# Minibinder variants against UniProt B5Y8H6

The target is the protein with UniProt accession B5Y8H6, or possibly one domain of it.

Target sequence: MQKVIVVTGLSGAGKSTVSKALEDLGYVVVDNVPVDLLHNLLELYEAKNQEQLVAVVVDSRSLRHQGEVSKFVADLKDLKNRMPLDVIFLEASTDTLLSRFNLTRHLHPLVHATGSRIALIEAIEREKELMSELRDVSDVVLDTTGMKERDLVYQVENFIGKDRGPEFYLISFSYQRGLPTNADMIYDARVFQNPYYVDELRTLTGLDDSVAEYVRADHNYGRFLDLWVELAERSYNEHIKMGKPYLVIGVGCTGGQHRSVLVVRDLSDQLTKNGHKVITWHRELGSVN

Starting binder sequence: SPEDLRKLLEEARRLVRMAEKAEKQARELEKKGDVQDAAESYEHAFFRYWWAIWELRQALELETDPERKEKIRKEIREYLRKAYELEEEMEELEKELQKK

Co-folded model of the target and the binder:
Amino acid sequence: MQKVIVVTGLSGAGKSTVSKALEDLGYVVVDNVPVDLLHNLLELYEAKNQEQLVAVVVDSRSLRHQGEVSKFVADLKDLKNRMPLDVIFLEASTDTLLSRFNLTRHLHPLVHATGSRIALIEAIEREKELMSELRDVSDVVLDTTGMKERDLVYQVENFIGKDRGPEFYLISFSYQRGLPTNADMIYDARVFQNPYYVDELRTLTGLDDSVAEYVRADHNYGRFLDLWVELAERSYNEHIKMGKPYLVIGVGCTGGQHRSVLVVRDLSDQLTKNGHKVITWHRELGSVN
Amino acid sequence: SPEDLRKLLEEARRLVRMAEKAEKQARELEKKGDVQDAAESYEHAFFRYWWAIWELRQALELETDPERKEKIRKEIREYLRKAYELEEEMEELEKELQKK
Repeated sequence: MQKVIVVTGLSGAGKSTVSKALEDLGYVVVDNVPVDLLHNLLELYEAKNQEQLVAVVVDSRSLRHQGEVSKFVADLKDLKNRMPLDVIFLEASTDTLLSRFNLTRHLHPLVHATGSRIALIEAIEREKELMSELRDVSDVVLDTTGMKERDLVYQVENFIGKDRGPEFYLISFSYQRGLPTNADMIYDARVFQNPYYVDELRTLTGLDDSVAEYVRADHNYGRFLDLWVELAERSYNEHIKMGKPYLVIGVGCTGGQHRSVLVVRDLSDQLTKNGHKVITWHRELGSVN
Repeated sequence: SPEDLRKLLEEARRLVRMAEKAEKQARELEKKGDVQDAAESYEHAFFRYWWAIWELRQALELETDPERKEKIRKEIREYLRKAYELEEEMEELEKELQKK
């Protein structure tokens, strides 16, 4: 069975935008699902088509009391034991939610009277407290404060792809041309001995074994590579926690032909050996390796 | 396996559609003068094209028919051309942001 997506969170936090993003990704989205029906609904879809992409948006009106929230948390834990399932929790600042409710003119589920701004603020804050247990067990928390609709769509797309796509993008580049615009980290390979000054190596690249042997012979090469692999893996783990499913590392040298290319090659080999999905791009070579 | 090949090709096509959508959004934002937002949308398209290329390279390893292999190679070349163009657009927009 394909991974099921459950969308939940604070009222007004952006569930409709997430629903539309999931539909555009090919999900059958079932909206406004009461928590009590979740098991039955998912079992029905499992029986019909195990390759179907299913997303369920939970009706906030089903989560008015702590008992209902605690039961929903228990239900999610049980479902996770029986099927691949991720929970997306949407939230935003009180001011942002207040603004969104005023714009849409929808009543907050916890407000009984048409009312004062104070009553709405109190309802929002009460919902945040009520939903804290659910938030804590969710697989991702998307804070939509100050976020444009487009940004939320991209966050959803990134979360959905986190388990299927590349984890590292390694770009070799020339300092003479300048840094890649989107690198999260830069490794400076100019610290290693430069093949350019060896006539036989000058016109070759870091893809050639004779260049590789020359650069790897640098006394510091092995130590730097080991440290750079460890730093890459630790930095990747922190990016995952922040909701970014990949890490972009630029490796530079002066011309971008020798040292940076070799480092990307060796870094890719080690990260792949460690079980990571790695893309490499030798920007200055024009090749598609 | 034929099913693995099919899944790789389907995923690549999905990623390209996402990249094309992001590229179109970026061009619209650029026309409106939303330079920062345009650059971000170009970046999203850029990484989707690279992801699609990564899927297609795996499909190329599984495909055995020479004609179908060449079709995959042509797609990879096209999407690489797109990725290089997007990188150039991002560089130009970054320079504009630094001037302002």

All structures and outcomes here are computed predictions, untested by experiment.

1. M18R replaces Met18 on binder helix 1, which rests against target Glu157. Carrying M18R, the modelled complex appears about as stable as that of the starting binder, which remains the working design. Arg18 forms a salt bridge with Glu157 but also sits near target Arg164, so attraction and repulsion may cancel.

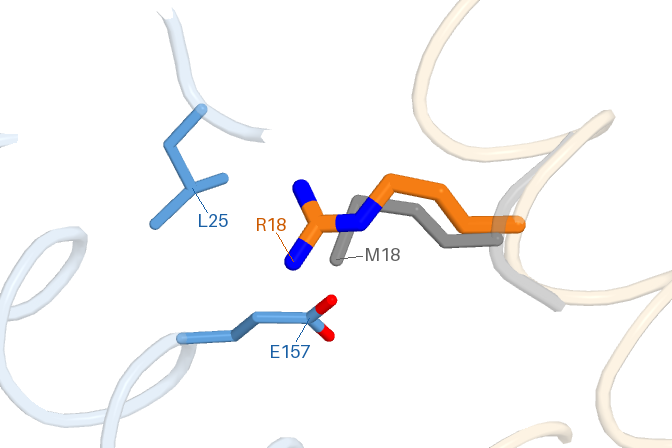
M18R beside target Leu25 and Glu157, with the old side chain in gray, the new one in orange and target residues in blue. Throughout, dashed lines are the polar contacts of just the one model drawn; the description keeps to bonds found in a majority of the models.

2. H44F alters His44 on binder helix 2, which lies against target Tyr154. If H44F is introduced, the predicted verdict for binding is essentially no change, and the mutation is not kept. Phe44 meets the same tyrosine, suggesting that a more hydrophobic ring alone adds little.

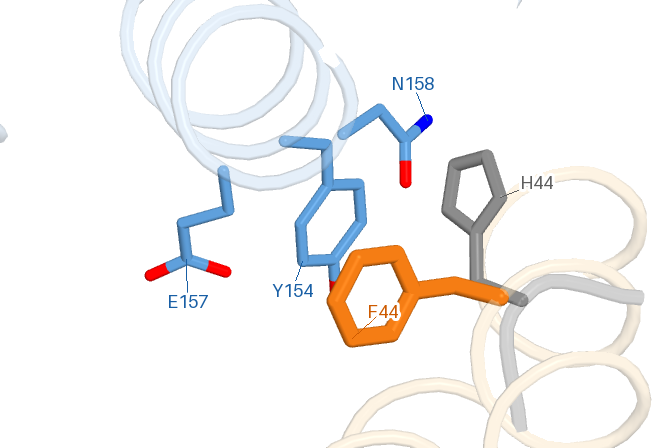
H44F with target Tyr154, Glu157 and Asn158.

3. H44V puts a small branched side chain in place of the same histidine next to target Tyr154. Here the mutation keeps predicted binding steady, and His44 stays. Val44 still reaches Tyr154, so that contact does not seem to require a ring.

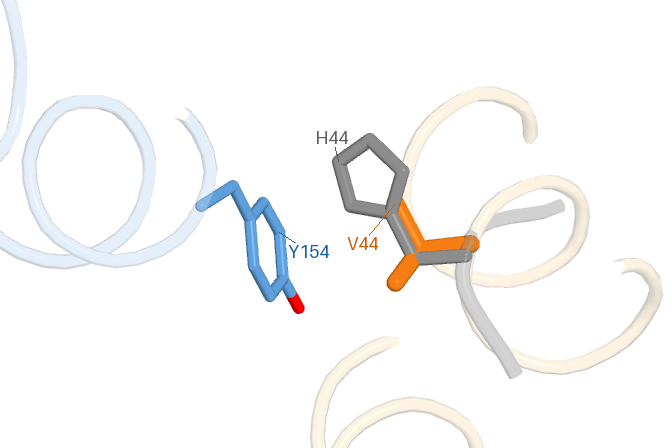
H44V with target Tyr154.

4. H44Y exchanges that histidine, still against target Tyr154, for tyrosine. What follows for predicted binding is enhancement, and this candidate becomes the working design. Tyr44 keeps the Tyr154 contact and adds a hydrogen bond to target Glu157, while binder Arg48 loses its salt bridge to that glutamate. Since phenylalanine and valine make no difference, the hydroxyl is the likely source of the gain.

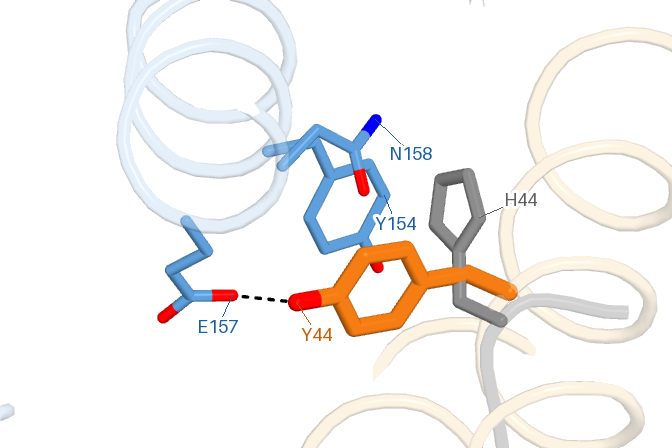
H44Y with target Tyr154, Glu157 and Asn158.

5. W50V+E91T changes binder Trp50, which covers Tyr169, Ile279 and Trp281 on the target's strands, and Glu91 on binder helix 3, which grazes target Thr181. The computed verdict on this variant is an equivalent binder, and neither mutation is kept. Val50 touches target Tyr169 and Val288, and Thr91 settles against Thr181. The binder also shifts position and forms new salt bridges from helix 1, which may offset the loss of the large ring.

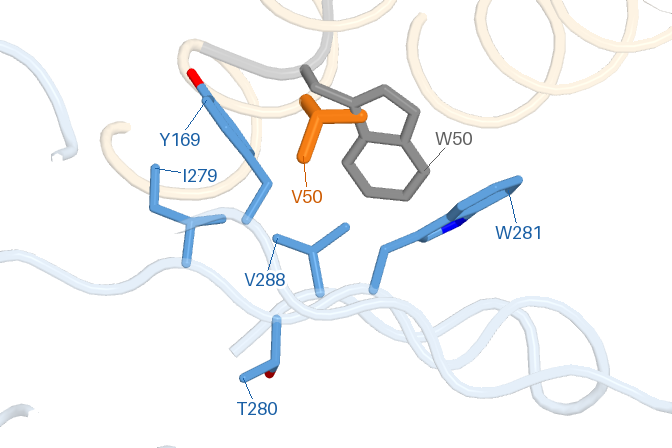
W50V with target Tyr169, Ile279, Thr280, Trp281 and Val288.

6. M18K+W50V replaces binder Met18, next to target Glu157, and again removes Trp50 from the target's strands. Carrying both, the modelled complex appears as stable as that of the working design, which stands. Lys18 only brushes target Leu25 and Glu157, and Val50 retains Tyr169. Binder Trp51 now reaches target Ile279, so a neighbour may partly cover for the smaller side chain.

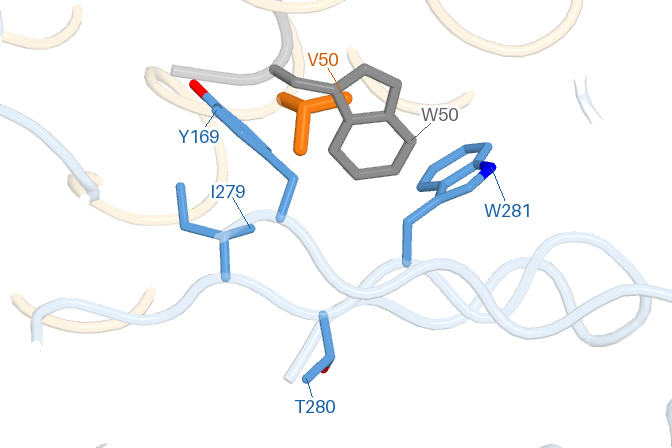
W50V with target Tyr169, Ile279, Thr280 and Trp281.

7. W51K+Y84S removes two binder aromatics. Trp51 lies along target Gly161, Arg164, Gly165 and Pro166, while Tyr84 touches target Trp281 and Ser287 and hydrogen-bonds to the former. If the pair is introduced, binding is expected to stay about the same, and neither is carried forward. Lys51 and Ser84 make only glancing contact with the target. A new salt bridge from binder Glu55 to Arg164 may compensate, but the contacts do not fully explain this tolerance.

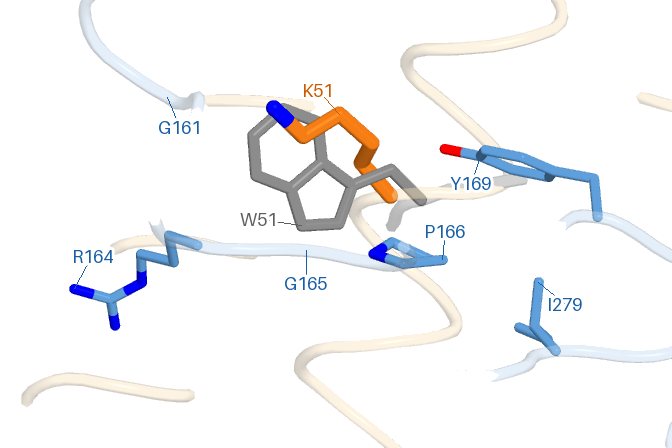
W51K with target Gly161, Arg164, Gly165, Pro166, Tyr169 and Ile279.

8. E43Y+W50L changes two residues on binder helix 2: Glu43, which scarcely reaches target Asn182, and Trp50, over target Tyr169, Ile279 and Trp281. Here the pair raises predicted binding slightly, and both join the working design. Tyr43 lies against target loop residues Thr181 and Asn182, and Leu50 keeps the tryptophan's partners. Fuller contact with the loop may help, although neither mutation is tried alone and so neither can take the credit.

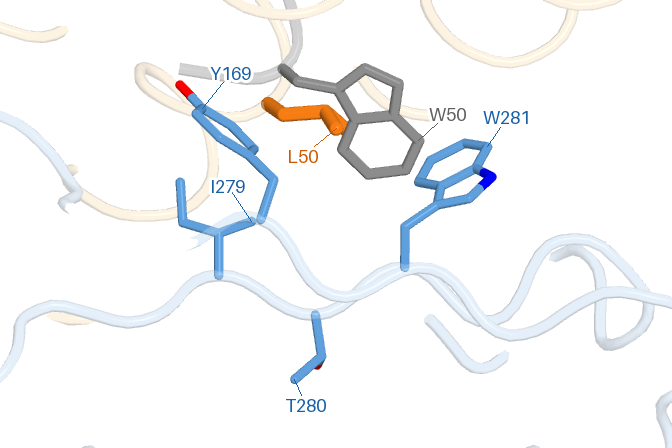
W50L with target Tyr169, Ile279, Thr280 and Trp281.

9. Q25F changes the binder at Gln25 on helix 1, which hydrogen-bonds to target Tyr154. What follows for modelled binding is impairment, so Gln25 stays. Phe25 cannot make that bond and hardly meets the tyrosine, and the salt bridge from binder Lys21 to target Asp24 also disappears. Polar contacts seem to be given up for very little packing.

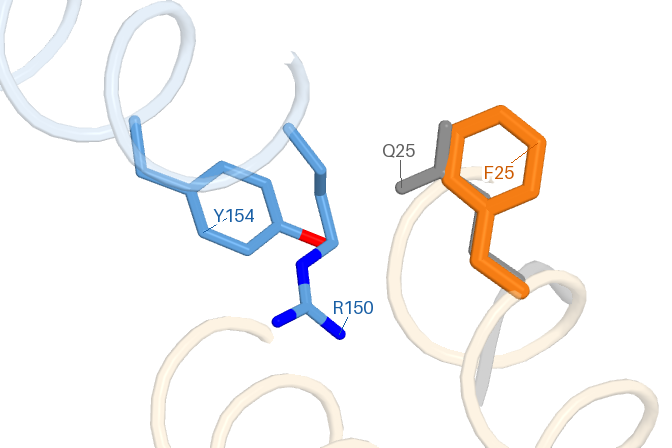
Q25F with target Arg150 and Tyr154.

10. W54M replaces Trp54 on binder helix 2, which leans on target Lys277 and Ile279. This variant is predicted to be an equivalent binder and is not adopted. Met54 keeps the Ile279 contact and loses Lys277, suggesting that a slimmer hydrophobic side chain is enough here.

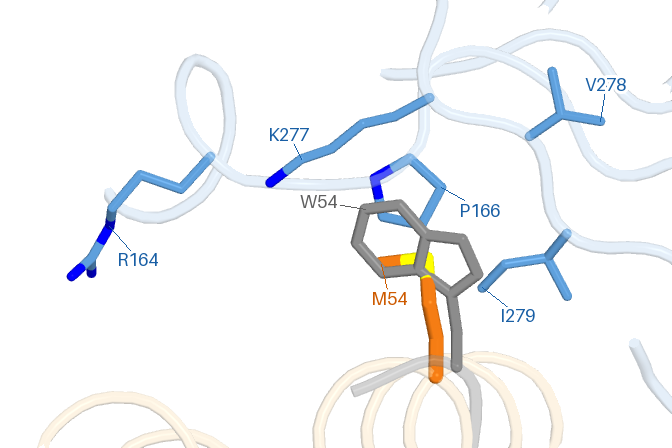
W54M with target Arg164, Pro166, Lys277, Val278 and Ile279.

11. E11Y replaces Glu11 on binder helix 1, which forms a salt bridge with target Arg164. Carrying E11Y, the modelled complex appears far more stable than that of the working design, and the mutation is kept. Tyr11 lies against Arg164, which has an acidic partner in binder Glu55. Helix 1 also gains contacts, from binder Arg6, Arg14 and Gln25 to target Glu51, Leu25 and Arg150 respectively, though binder Glu87 loses its salt bridges. An aromatic ring suits arginine's flat, charged end, and this, with the closer engagement of helix 1, plausibly explains the gain.

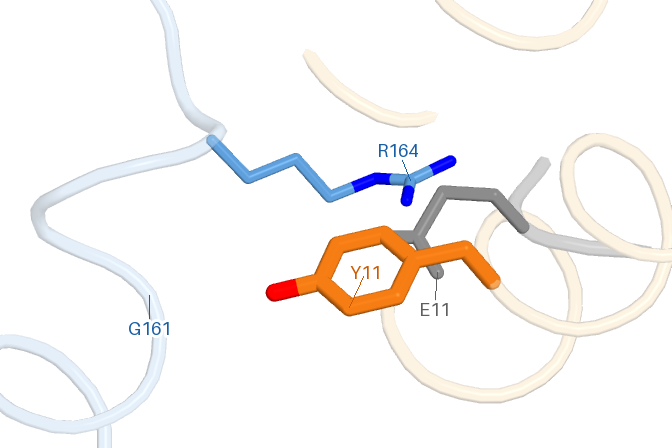
E11Y with target Gly161 and Arg164.

12. E55W replaces Glu55 on binder helix 2, the salt-bridge partner of target Arg164. If E55W is introduced, the predicted verdict for binding is severe impairment, and Glu55 is retained. Trp55 touches Arg164 but cannot balance its charge. Binder Tyr11 gains a hydrogen bond to the arginine, while contacts farther away are lost, including the bridge from binder Arg6 to target Glu51. With a ring already beside it, Arg164 probably needs the acid more than another aromatic.

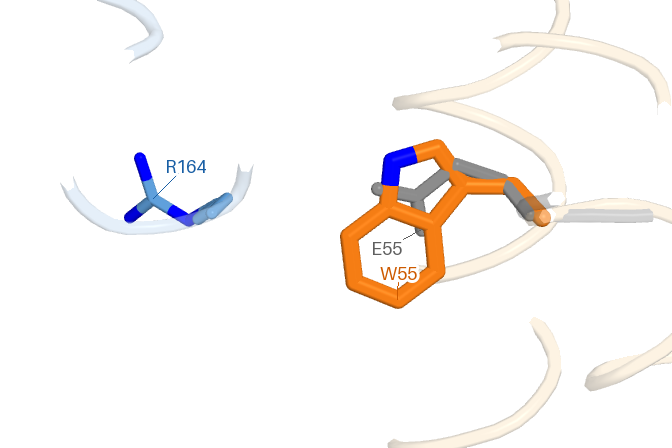
E55W with target Arg164.

13. W51Y shrinks binder Trp51, which spans target Gly161, Arg164, Gly165 and Pro166. Here the mutation lowers predicted binding slightly and is left out. Tyr51 stays against Gly165 and Pro166 and hydrogen-bonds to the Gly165 backbone, but no longer covers Gly161 or Arg164. Reduced coverage may account for the small cost. That reading is tentative, because lysine here is tolerated alongside Y84S in an earlier working design.

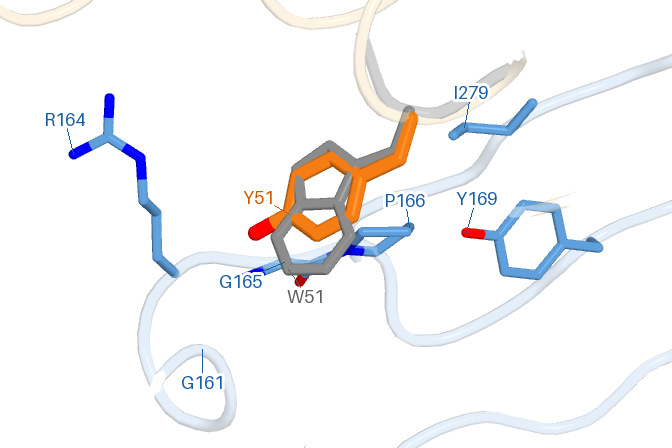
W51Y with target Gly161, Arg164, Gly165, Pro166, Tyr169 and Ile279.

14. E94N changes the binder at Glu94 on helix 3, which touches target Thr181. What follows for computed binding is no net effect, and the working design is unchanged. Asn94 makes the same contact, so the charge at this position seems to matter little.

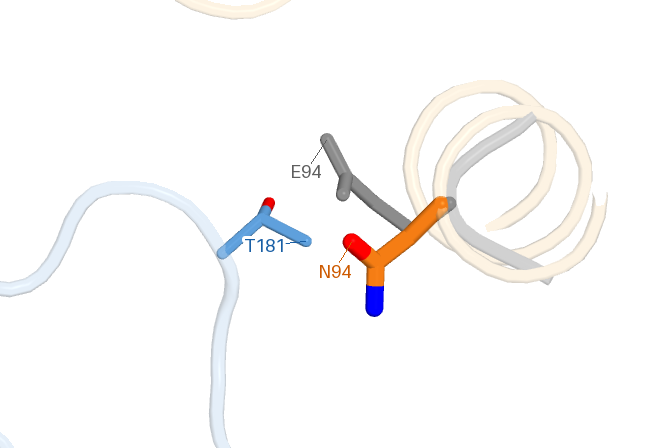
E94N with target Thr181.

The best design overall is candidate 11, which carries E11Y+E43Y+H44Y+W50L and is predicted to bind far better than the starting binder.

Final sequence: SPEDLRKLLEYARRLVRMAEKAEKQARELEKKGDVQDAAESYYYAFFRYLWAIWELRQALELETDPERKEKIRKEIREYLRKAYELEEEMEELEKELQKK

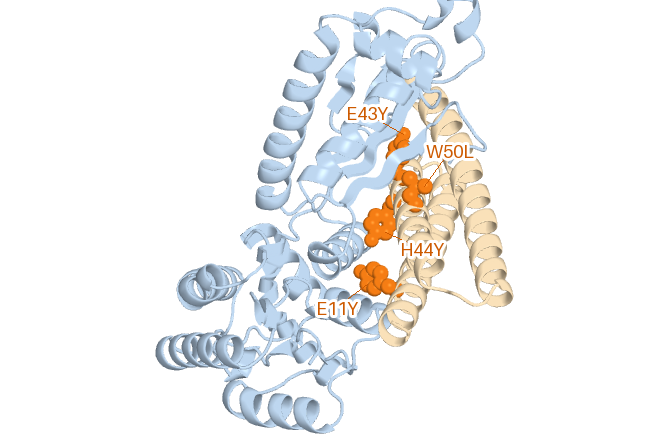
The whole final complex, with the target in pale blue, the binder in pale orange and the side chains that differ from the start as orange spheres.

The predictions favor a binder whose helix 2 lays hydrophobic side chains across the target's strands. Binder Phe46, Phe47, Leu50 and Trp54 together cover target Tyr169, Ile171, Val248, Ile279 and Trp281, with helix 3 adding contacts around Trp281. Tryptophan itself does not seem essential at binder positions 50 or 54. Tyr43 with Leu50 is slightly favored as a pair, and position 51 slightly prefers tryptophan to tyrosine.

The clearest preferences lie where the binder meets the target's helices. Target Arg164 is best served by tyrosine at binder position 11 together with glutamate at 55. Target Tyr154 and Glu157 favor hydrogen-bonding partners, supplied by binder Gln25 and Tyr44. The predictions argue against trading the polar contacts of Gln25 or Glu55 for hydrophobic bulk, and they show no benefit from a positive charge at binder position 18, a purely hydrophobic side chain at 44 or removal of the charge at 94.